# Side-chain substitutions in a minibinder against a phytochelatin synthase family protein

The starting design was a 63-residue, three-helix minibinder, modelled against a cyanobacterial protein of the phytochelatin synthase family. All structures and binding outcomes here were computed, and none was measured.

Target sequence: QSRQDYWHLSVQFVTQNNQAFCGVASSVMVLNALGINAPSAPEYAPYRVFTQSNFFSNEKTRQVVSPEVVSRRGMTLNQLGGLLASYNAKVRVYHASDTNLAEFRRLTVQNLKQPGNFVITNYLRKAIGQETGGHISPIAAYNERNDRFLILDVSRYKYPPVWVKAADLWRAMATVDSDSRKTRGFVFVSKN

Starting binder: SRRERLKQRLIDVFAEVLAAAREGGVISAEEMERLVRIAAIDAKGMTIEELEEMIEFYKRLLR

Modelled complex:
């Protein structure tokens, strides 16, 4: 239904550099789509653009969680929110345990209808029939007829964009992340 | 060469994605030009297999 988020994220679509960088890749897509001021990107001079290489270039961002930790363990939902906020994005973090399926669906559908607002989901792949572990990618669209969200999966070498039933995605987010001992969930991101 | 043809096809299909985003009002003409140039830089580093995969990927986005 919200075609603006789909196209906005599609033109910013990147493949995660490594298995641990799904959160970094998702953040890069969203921050670039929001037009937030990016660090220097020498490989694309004179253009300034977020890349997975320059994402940790400022100290404020590294203080949320280091690139070394992320390379070993990925990132938690709260770390994702903190990393985005370190670039002055407006962030709302929702752990699945603090919501329910109906609330997730309602809030996310409303967010997808608002220009300049993006949703990143953190979910367990196995709970939606995929291989494997926890994952992070943006939600780009909702299909009201079959109650499915479109995930733009940053592991483009493993999965294409996939339509996932809202109930299945909810259960995948309601799983516990052993690194945080909290459930997974979703974040809303906009420009301040 | 085959590689040069695939790089051009990738840029052409990505330009269709950009045109859709432009028509939707989410990017400016300046942003579109910038994104095309960035994609061209990225394409220089892709293998033939990567180019073929990305062409198919962008085609899928256009459906």
């Amino acid at each position: 239904q919200s075609r603006q988020d789909y196209w906005h994220l599609s033109v910013q679509f990147v493949t995660q550099n490594n298995q641990a960088f799904c959160g970094v890749a998702s953040s890069v897509m969203v921050l670039n789509a929001l037009g937030i001021n990016a660090p220097s990107a020498p490989e694309y001079a004179p253009y300034r653009v977020f890349t997975q290489s320059n994402f940790f270039s400022n100290e404020k961002t590294r203080q949320v969680v280091s690139p070394e930790v992320v390379s070993r363990r990925g990132m938690t939902l709260n770390q994702l929110g903190g990393l985005l906020a370190s670039y002055n994005a407006k962030v709302r973090v929702y752990h699945a345990s603090d919501t329910n399926l109906a609330e997730f669906r309602r809030l996310t559908v409303q967010n997808l209808k608002q220009p300049g607002n993006f949703v990143i989901t953190n979910y367990l792949r196995k709970a939606i029939g995929q291989e494997t572990g926890g994952h992070i990618s943006p939600i780009a669209a909702y299909n009201e007829r079959n109650d499915r969200f479109l995930i733009l999966d940053v592991s483009r070498y493993k999965y294409p964009p996939v339509w996932v039933k809202a109930a299945d995605l909810w259960r995948a987010m309601a799983t516990v992340d052993s690194d945080s001992r909290k459930t997974r969930g979703f974040v809303f991101v906009s420009k301040n | 060469s085959r590689r040069e043809r695939l790089k051009q096809r990738l840029i052409d299909v990505f330009a269709e994605v950009l045109a859709a985003a432009r028509e939707g009002g989410v990017i400016s003409a300046e942003e579109m030009e910038r994104l095309v140039r960035i994609a061209a830089i990225d394409a220089k580093g892709m293998t033939i297999e990567e180019l073929e995969e990305m062409i198919e990927f962008y085609k899928r986005l256009l459906r």

Binder helix 1 lay against the target's Trp7 and Val11, while Val26, in the following loop, touched target Gln4, Trp7 and His8. Helix 2 reached Val11 and the target's loop tyrosines, Tyr44 and Tyr47. Helix 3 met target Tyr6, Trp7, Phe13, Arg156 and Pro161.

Each variant was built on, and compared with, the best design so far, called the template. Substituted positions always belong to the binder.

## 1. Val17Ile + Ala21Gln + Arg60Glu

Val17 and Ala21 both rested on target Trp7, and Arg60 grazed target Pro160. This variant was predicted to bind much more weakly.

Ile17 and Gln21 still reached Trp7, and Glu60 had no steady partner. However, the binder shifted: its Ala20 and Val26 left Trp7, and Val26 lost its backbone hydrogen bond to target His8. Larger side chains may have crowded the indole ring.

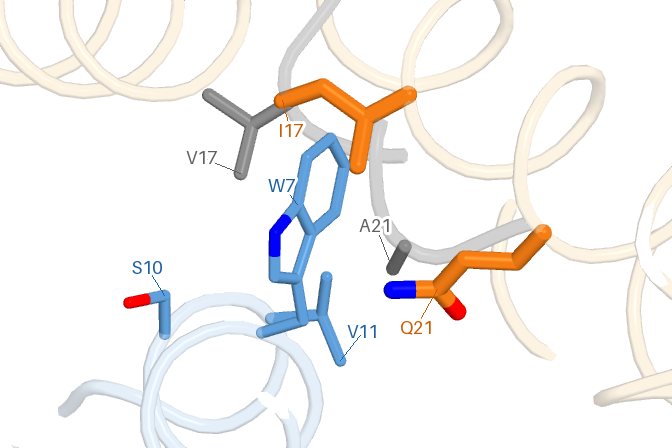
Val17Ile and Ala21Gln beside target Trp7, Ser10 and Val11, with old side chains gray, new ones orange and target residues blue. These views use one predicted model apiece and draw its polar contacts as dashes; a bond that most other predictions lack is treated as absent in the text.

## 2. Met54Ile + Tyr58Trp

Met54 lay against target Arg156, whereas Tyr58 made no steady contact. The pair was predicted to be strongly deleterious.

The variant could not be placed on the target with confidence, so contacts offered no explanation. A branched isoleucine or a bulky tryptophan might have disturbed helix 3.

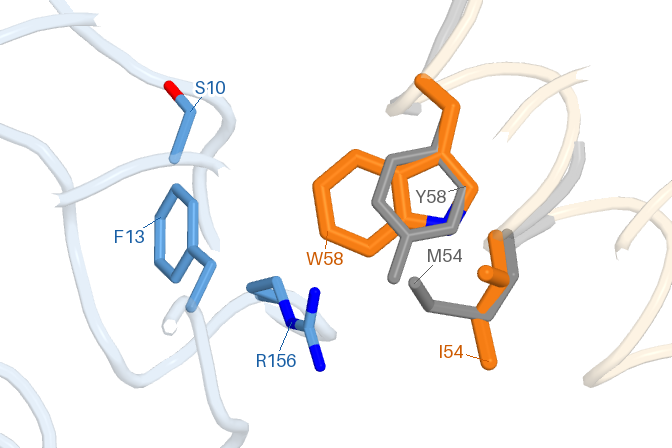
Met54Ile and Tyr58Trp, overlaid on the template's pose, with target Ser10, Phe13 and Arg156.

## 3. Ala15Ser + Gly45Lys + Leu61Met

Ala15 and Gly45 had no steady target partners. Leu61 touched target Tyr6 and hydrogen-bonded to it through the backbone. Predicted binding was stronger, and this variant became the template.

Met61 lacked that hydrogen bond but spread across target Tyr6, Trp7 and Ser10, and binder Glu53 gained a salt bridge to target Arg156. Flexible methionine plausibly suited the aromatic surface. Ser15 and Lys45 made no steady contact, though replacing glycine could have stabilized helix 2.

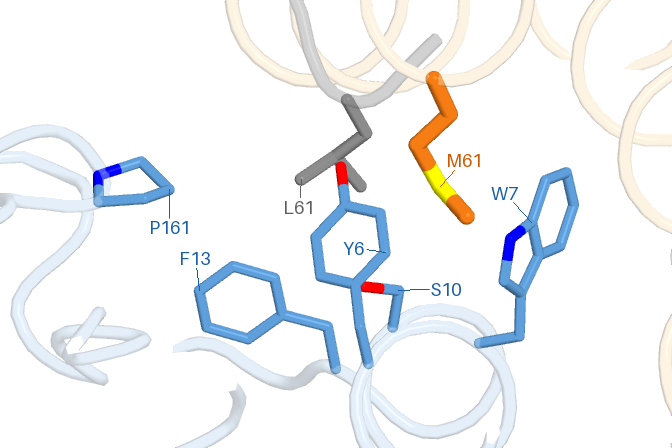
Leu61Met among target Tyr6, Trp7, Ser10, Phe13 and Pro161.

## 4. Glu33Trp + Met54Glu + Met61Val

Glu33 brushed target Tyr47, Met54 leaned on Arg156, and Met61 covered Tyr6, Trp7 and Ser10. The combination was predicted to diminish binding.

Trp33 found no partner, and Val61 kept methionine's neighbours. Glu54 formed a salt bridge to Arg156, but binder Glu53 lost its own, and binder Ala21 and Val26 slipped off Trp7. The new ion pair apparently just replaced the old one, while packing suffered.

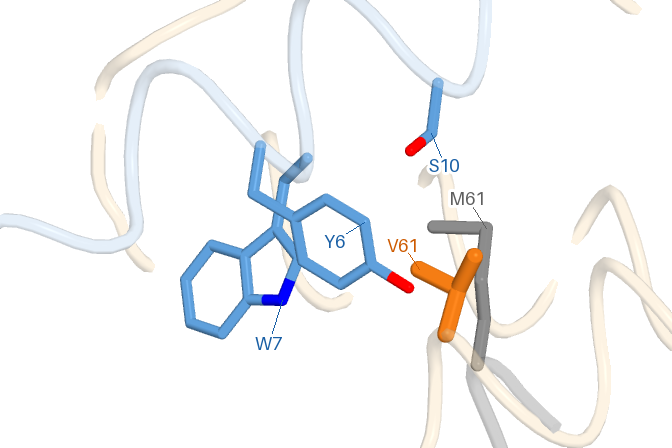
Met61Val against target Tyr6, Trp7 and Ser10.

## 5. Glu33Ser + Phe57Tyr

Glu33 only skimmed target Tyr47, while Phe57 sat against target Ser10, Phe13 and Pro161. These substitutions were predicted to be neutral, so the template stayed.

Ser33 had no steady contact. Tyr57 preserved the ring's packing, and both it and binder Tyr58 gained hydrogen bonds to Ser10, while binder Ala21 lost Trp7. Hydrogen bonds often bring little net gain, because their partners must first shed water.

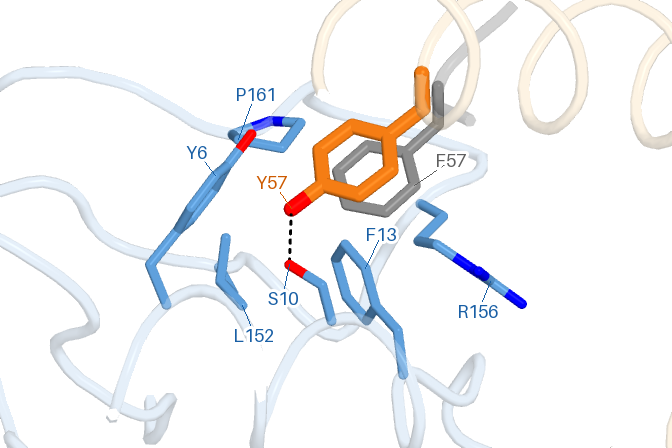
Phe57Tyr with target Ser10, Phe13, Leu152 and Pro161.

## 6. Arg34Met + Arg37Ala

Both arginines lay against target Tyr47. Replacing them was predicted to boost binding, and the variant became the new template.

Met34 and Ala37 each retained contact with Tyr47. Uncharged side chains may have covered the ring at a lower desolvation cost, and may also have eased repulsion near target Arg48. Neither substitution was tested alone.

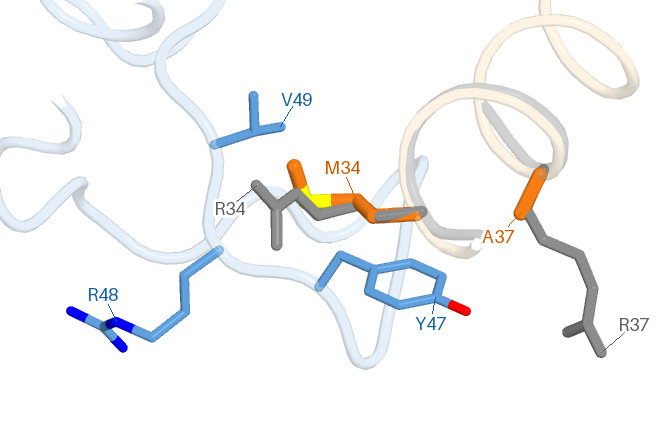
Arg34Met and Arg37Ala near target Tyr47, Arg48 and Val49.

## 7. Ala20Val + Ile41Tyr + Met61Trp

Ala20 touched target Trp7, Ile41 touched Tyr44, and Met61 spanned Tyr6, Trp7 and Ser10. Predicted binding was far weaker.

Tyr41 extended to target Glu43, and Trp61 added a hydrogen bond to Ser10. Yet Val20 had no steady contact, and binder Val17 and Ala21 also came away from Trp7. Extra bulk probably pried helix 1 off the tryptophan.

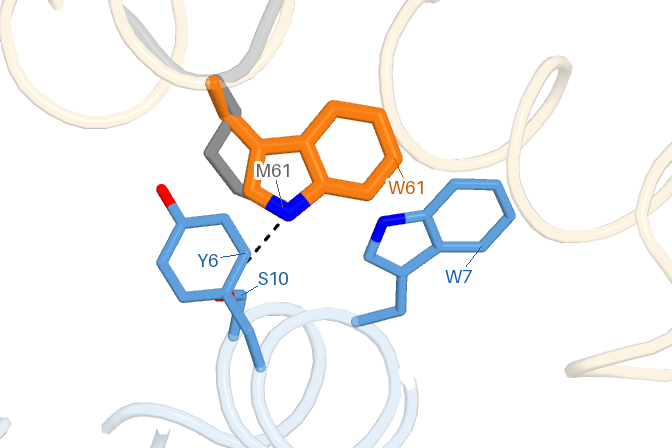
Met61Trp beside target Tyr6, Trp7 and Ser10.

## 8. Ala21Gln + Asp42Glu

Ala21 sat on target Trp7, and Asp42 both packed against and hydrogen-bonded to target Tyr44. The changes were predicted to diminish binding sharply.

Glu42 kept both interactions. Gln21 hydrogen-bonded to the Trp7 backbone and reached target Val11, but binder Val26 lost Trp7 and binder Leu35 lost Val11. As in variant 1, glutamine seemed to displace its neighbours.

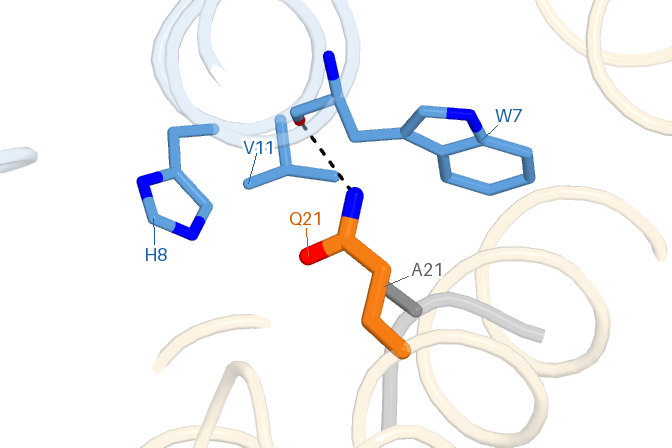
Ala21Gln with target Trp7, His8 and Val11.

## 9. Val17Ala + Phe57Leu

Val17 contacted target Trp7, and in this template Phe57 nestled among target Ser10, Phe13, Leu152 and Pro161. The variant was predicted to bind far more weakly.

Ala17 hardly reached Trp7, and Leu57 kept only Phe13. Binder Met61 gained Val11, but Leu18 and Leu35 lost it, and Ala20 lost Trp7. The smaller side chains likely left both sites underfilled.

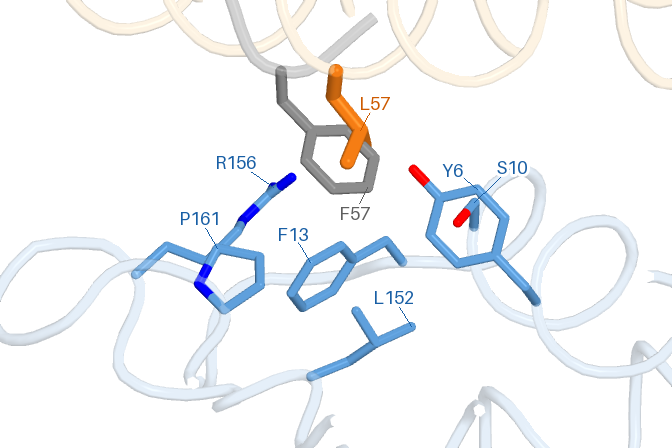
Phe57Leu among target Ser10, Phe13, Leu152 and Pro161.

## 10. Phe14Trp + Leu35Val + Ile38Val

Phe14 and Leu35 met target Val11, and Ile38 lay on target Tyr44 and Val49. Together the substitutions were predicted to be highly deleterious.

Trp14 made no steady contact, and Val35 only grazed Val11 and Gln12. Val38 held its partners, and binder Met34 gained Val49. Thinner hydrophobic cover over Val11 was a plausible cause.

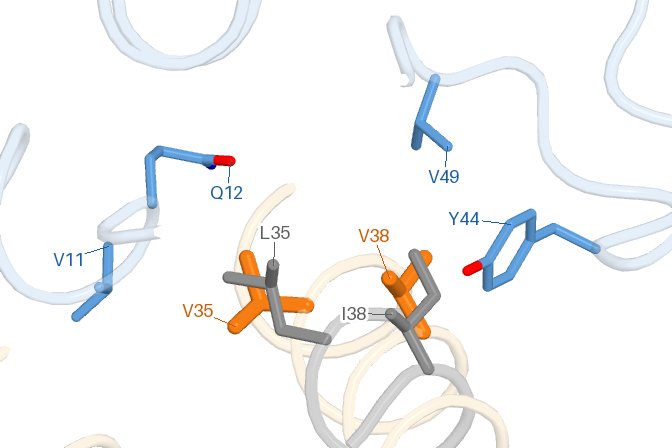
Ile38Val and Leu35Val near target Val11, Gln12, Tyr44 and Val49.

## 11. Met54Leu

Met54 rested against target Arg156. Predicted binding was essentially unchanged with leucine, and the template was retained.

Leu54 scarcely reached Arg156, and binder Phe14 lost target Val11. Neither contact, it seemed, contributed much.

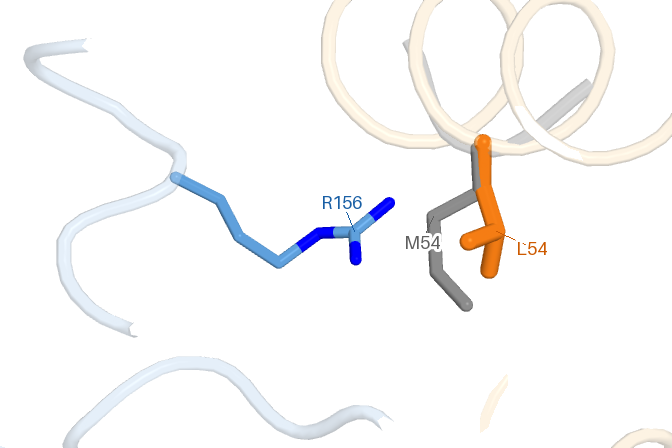
Met54Leu next to target Arg156.

## 12. Phe14Gln + Ala21Leu

Phe14 touched target Val11, and Ala21 touched Trp7. This pair was predicted to bind more weakly.

Gln14 made only glancing contact with Val11. Leu21 reached target Trp7, His8 and Val11, and nearby binder residues gained contacts too. However, binder Val26 lost Trp7 and Leu35 lost Val11, just as in variant 8. The difficulty at position 21 therefore looked more like size than polarity.

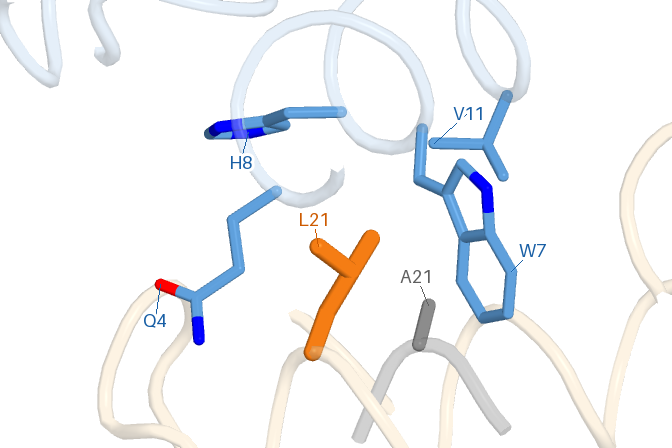
Ala21Leu with target Gln4, Trp7, His8 and Val11.

## 13. Leu18Ala + Ile38Val + Met61Gln

Leu18 covered target Val11, Ile38 bridged Tyr44 and Val49, and Met61 lay across Tyr6, Trp7 and Ser10. Predicted binding was much weaker.

Ala18 barely reached Val11, and Val38 lost Val49, which binder Met34 picked up. Gln61 hydrogen-bonded to Tyr6 but left Ser10, and binder Ala21 left Trp7. One polar bond probably could not repay nonpolar packing lost in several places.

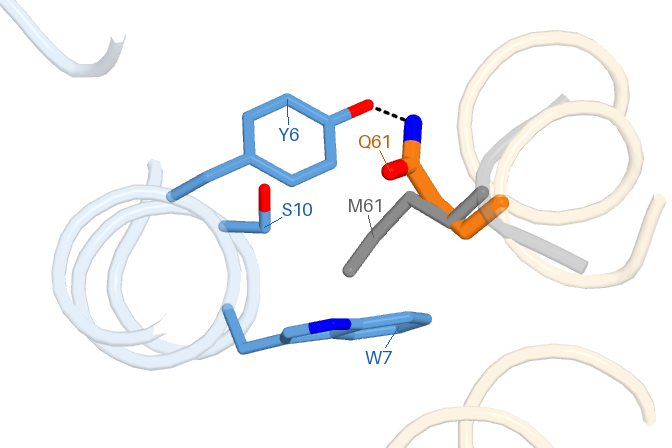
Met61Gln against target Tyr6, Trp7 and Ser10.

## 14. Leu35Arg + Ile41Val

Leu35 contacted target Val11, and Ile41 contacted Tyr44. The substitutions were predicted to be deleterious.

Val41 stayed on Tyr44, while Arg35 traded Val11 for packing and a hydrogen bond with target Gln12. Uncovering the nonpolar valine may have cost more than that bond returned.

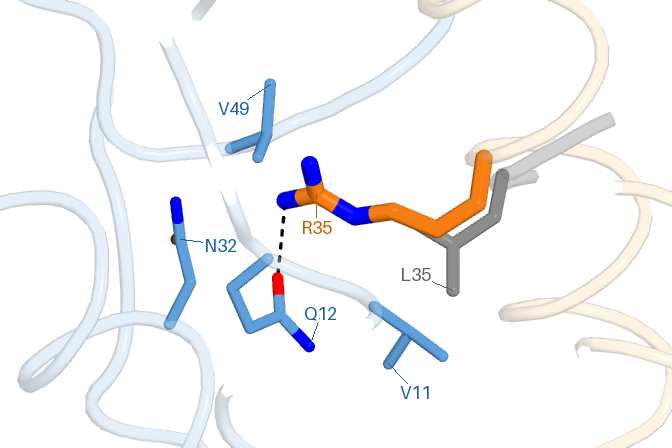
Leu35Arg near target Val11, Gln12, Asn32 and Val49.

## 15. Ala37Gly + Glu53Gln + Met54Ser

Ala37 sat on target Tyr47. Met54 lay against target Arg156, which Glu53 only brushed in this template. The set was predicted to be neutral and was not carried forward.

Gly37 and Ser54 made only faint contact with their former partners. Gln53 packed against Arg156 and hydrogen-bonded to its backbone. Small gains and losses may have cancelled.

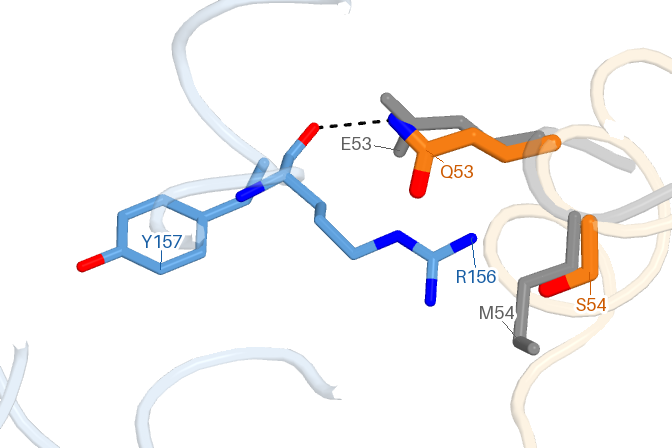
Glu53Gln and Met54Ser beside target Arg156 and Tyr157.

## 16. Met54Lys

Here Met54, the neighbour of target Arg156, was changed alone. Lysine was predicted to be beneficial, and it was kept.

Lys54 put a positive charge close to Arg156, which would normally repel, and binder Phe14 lost Val11. Binder Glu53 now packed against Arg156, forming a salt bridge. Lysine may have helped position that glutamate, but the contacts did not fully explain the gain.

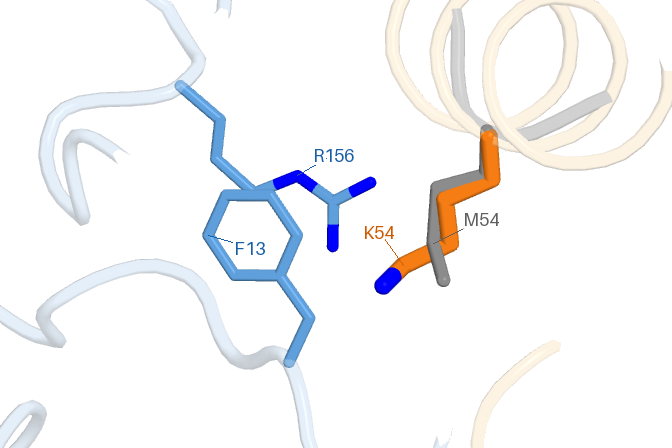
Met54Lys near target Phe13 and Arg156.

## What the target wants from a binder

Variant 16 was the best design, predicted with a confident interface to bind far more tightly than the start. It carried Ala15Ser + Arg34Met + Arg37Ala + Gly45Lys + Met54Lys + Leu61Met.

Final binder: SRRERLKQRLIDVFSEVLAAAREGGVISAEEMEMLVAIAAIDAKKMTIEELEEKIEFYKRMLR

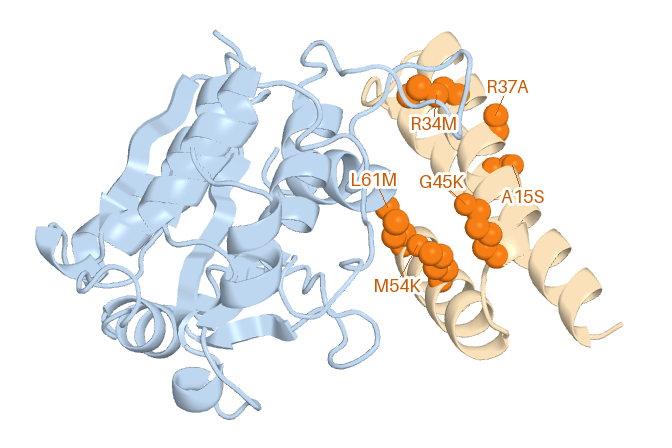
The final complex, with the target pale blue, the binder pale orange and side chains that differ from the start as orange spheres.

The predictions favored a snug, largely nonpolar interface, though most substitutions came in groups, so individual preferences remain inferences. Target Trp7 was best served by binder Val17, the small Ala20 and Ala21, Val26 and a flexible Met61. Target Val11 favored leucines at binder positions 18 and 35. The pocket around target Phe13 and Pro161 favored an aromatic ring at 57, either phenylalanine or tyrosine.

On helix 2, the predictions preferred Met34 and Ala37 to arginines against target Tyr47, and retained Ile38, Ile41 and a hydrogen-bonding Asp42 against target Tyr44. Near target Arg156, the favored pair was Glu53 with Lys54, although position 54 tolerated varied chemistry.

The changes to avoid, on these predictions, were adding bulk around Trp7, shrinking the side chains that covered Val11 or filled the Phe13 pocket, and giving up nonpolar packing for a hydrogen bond.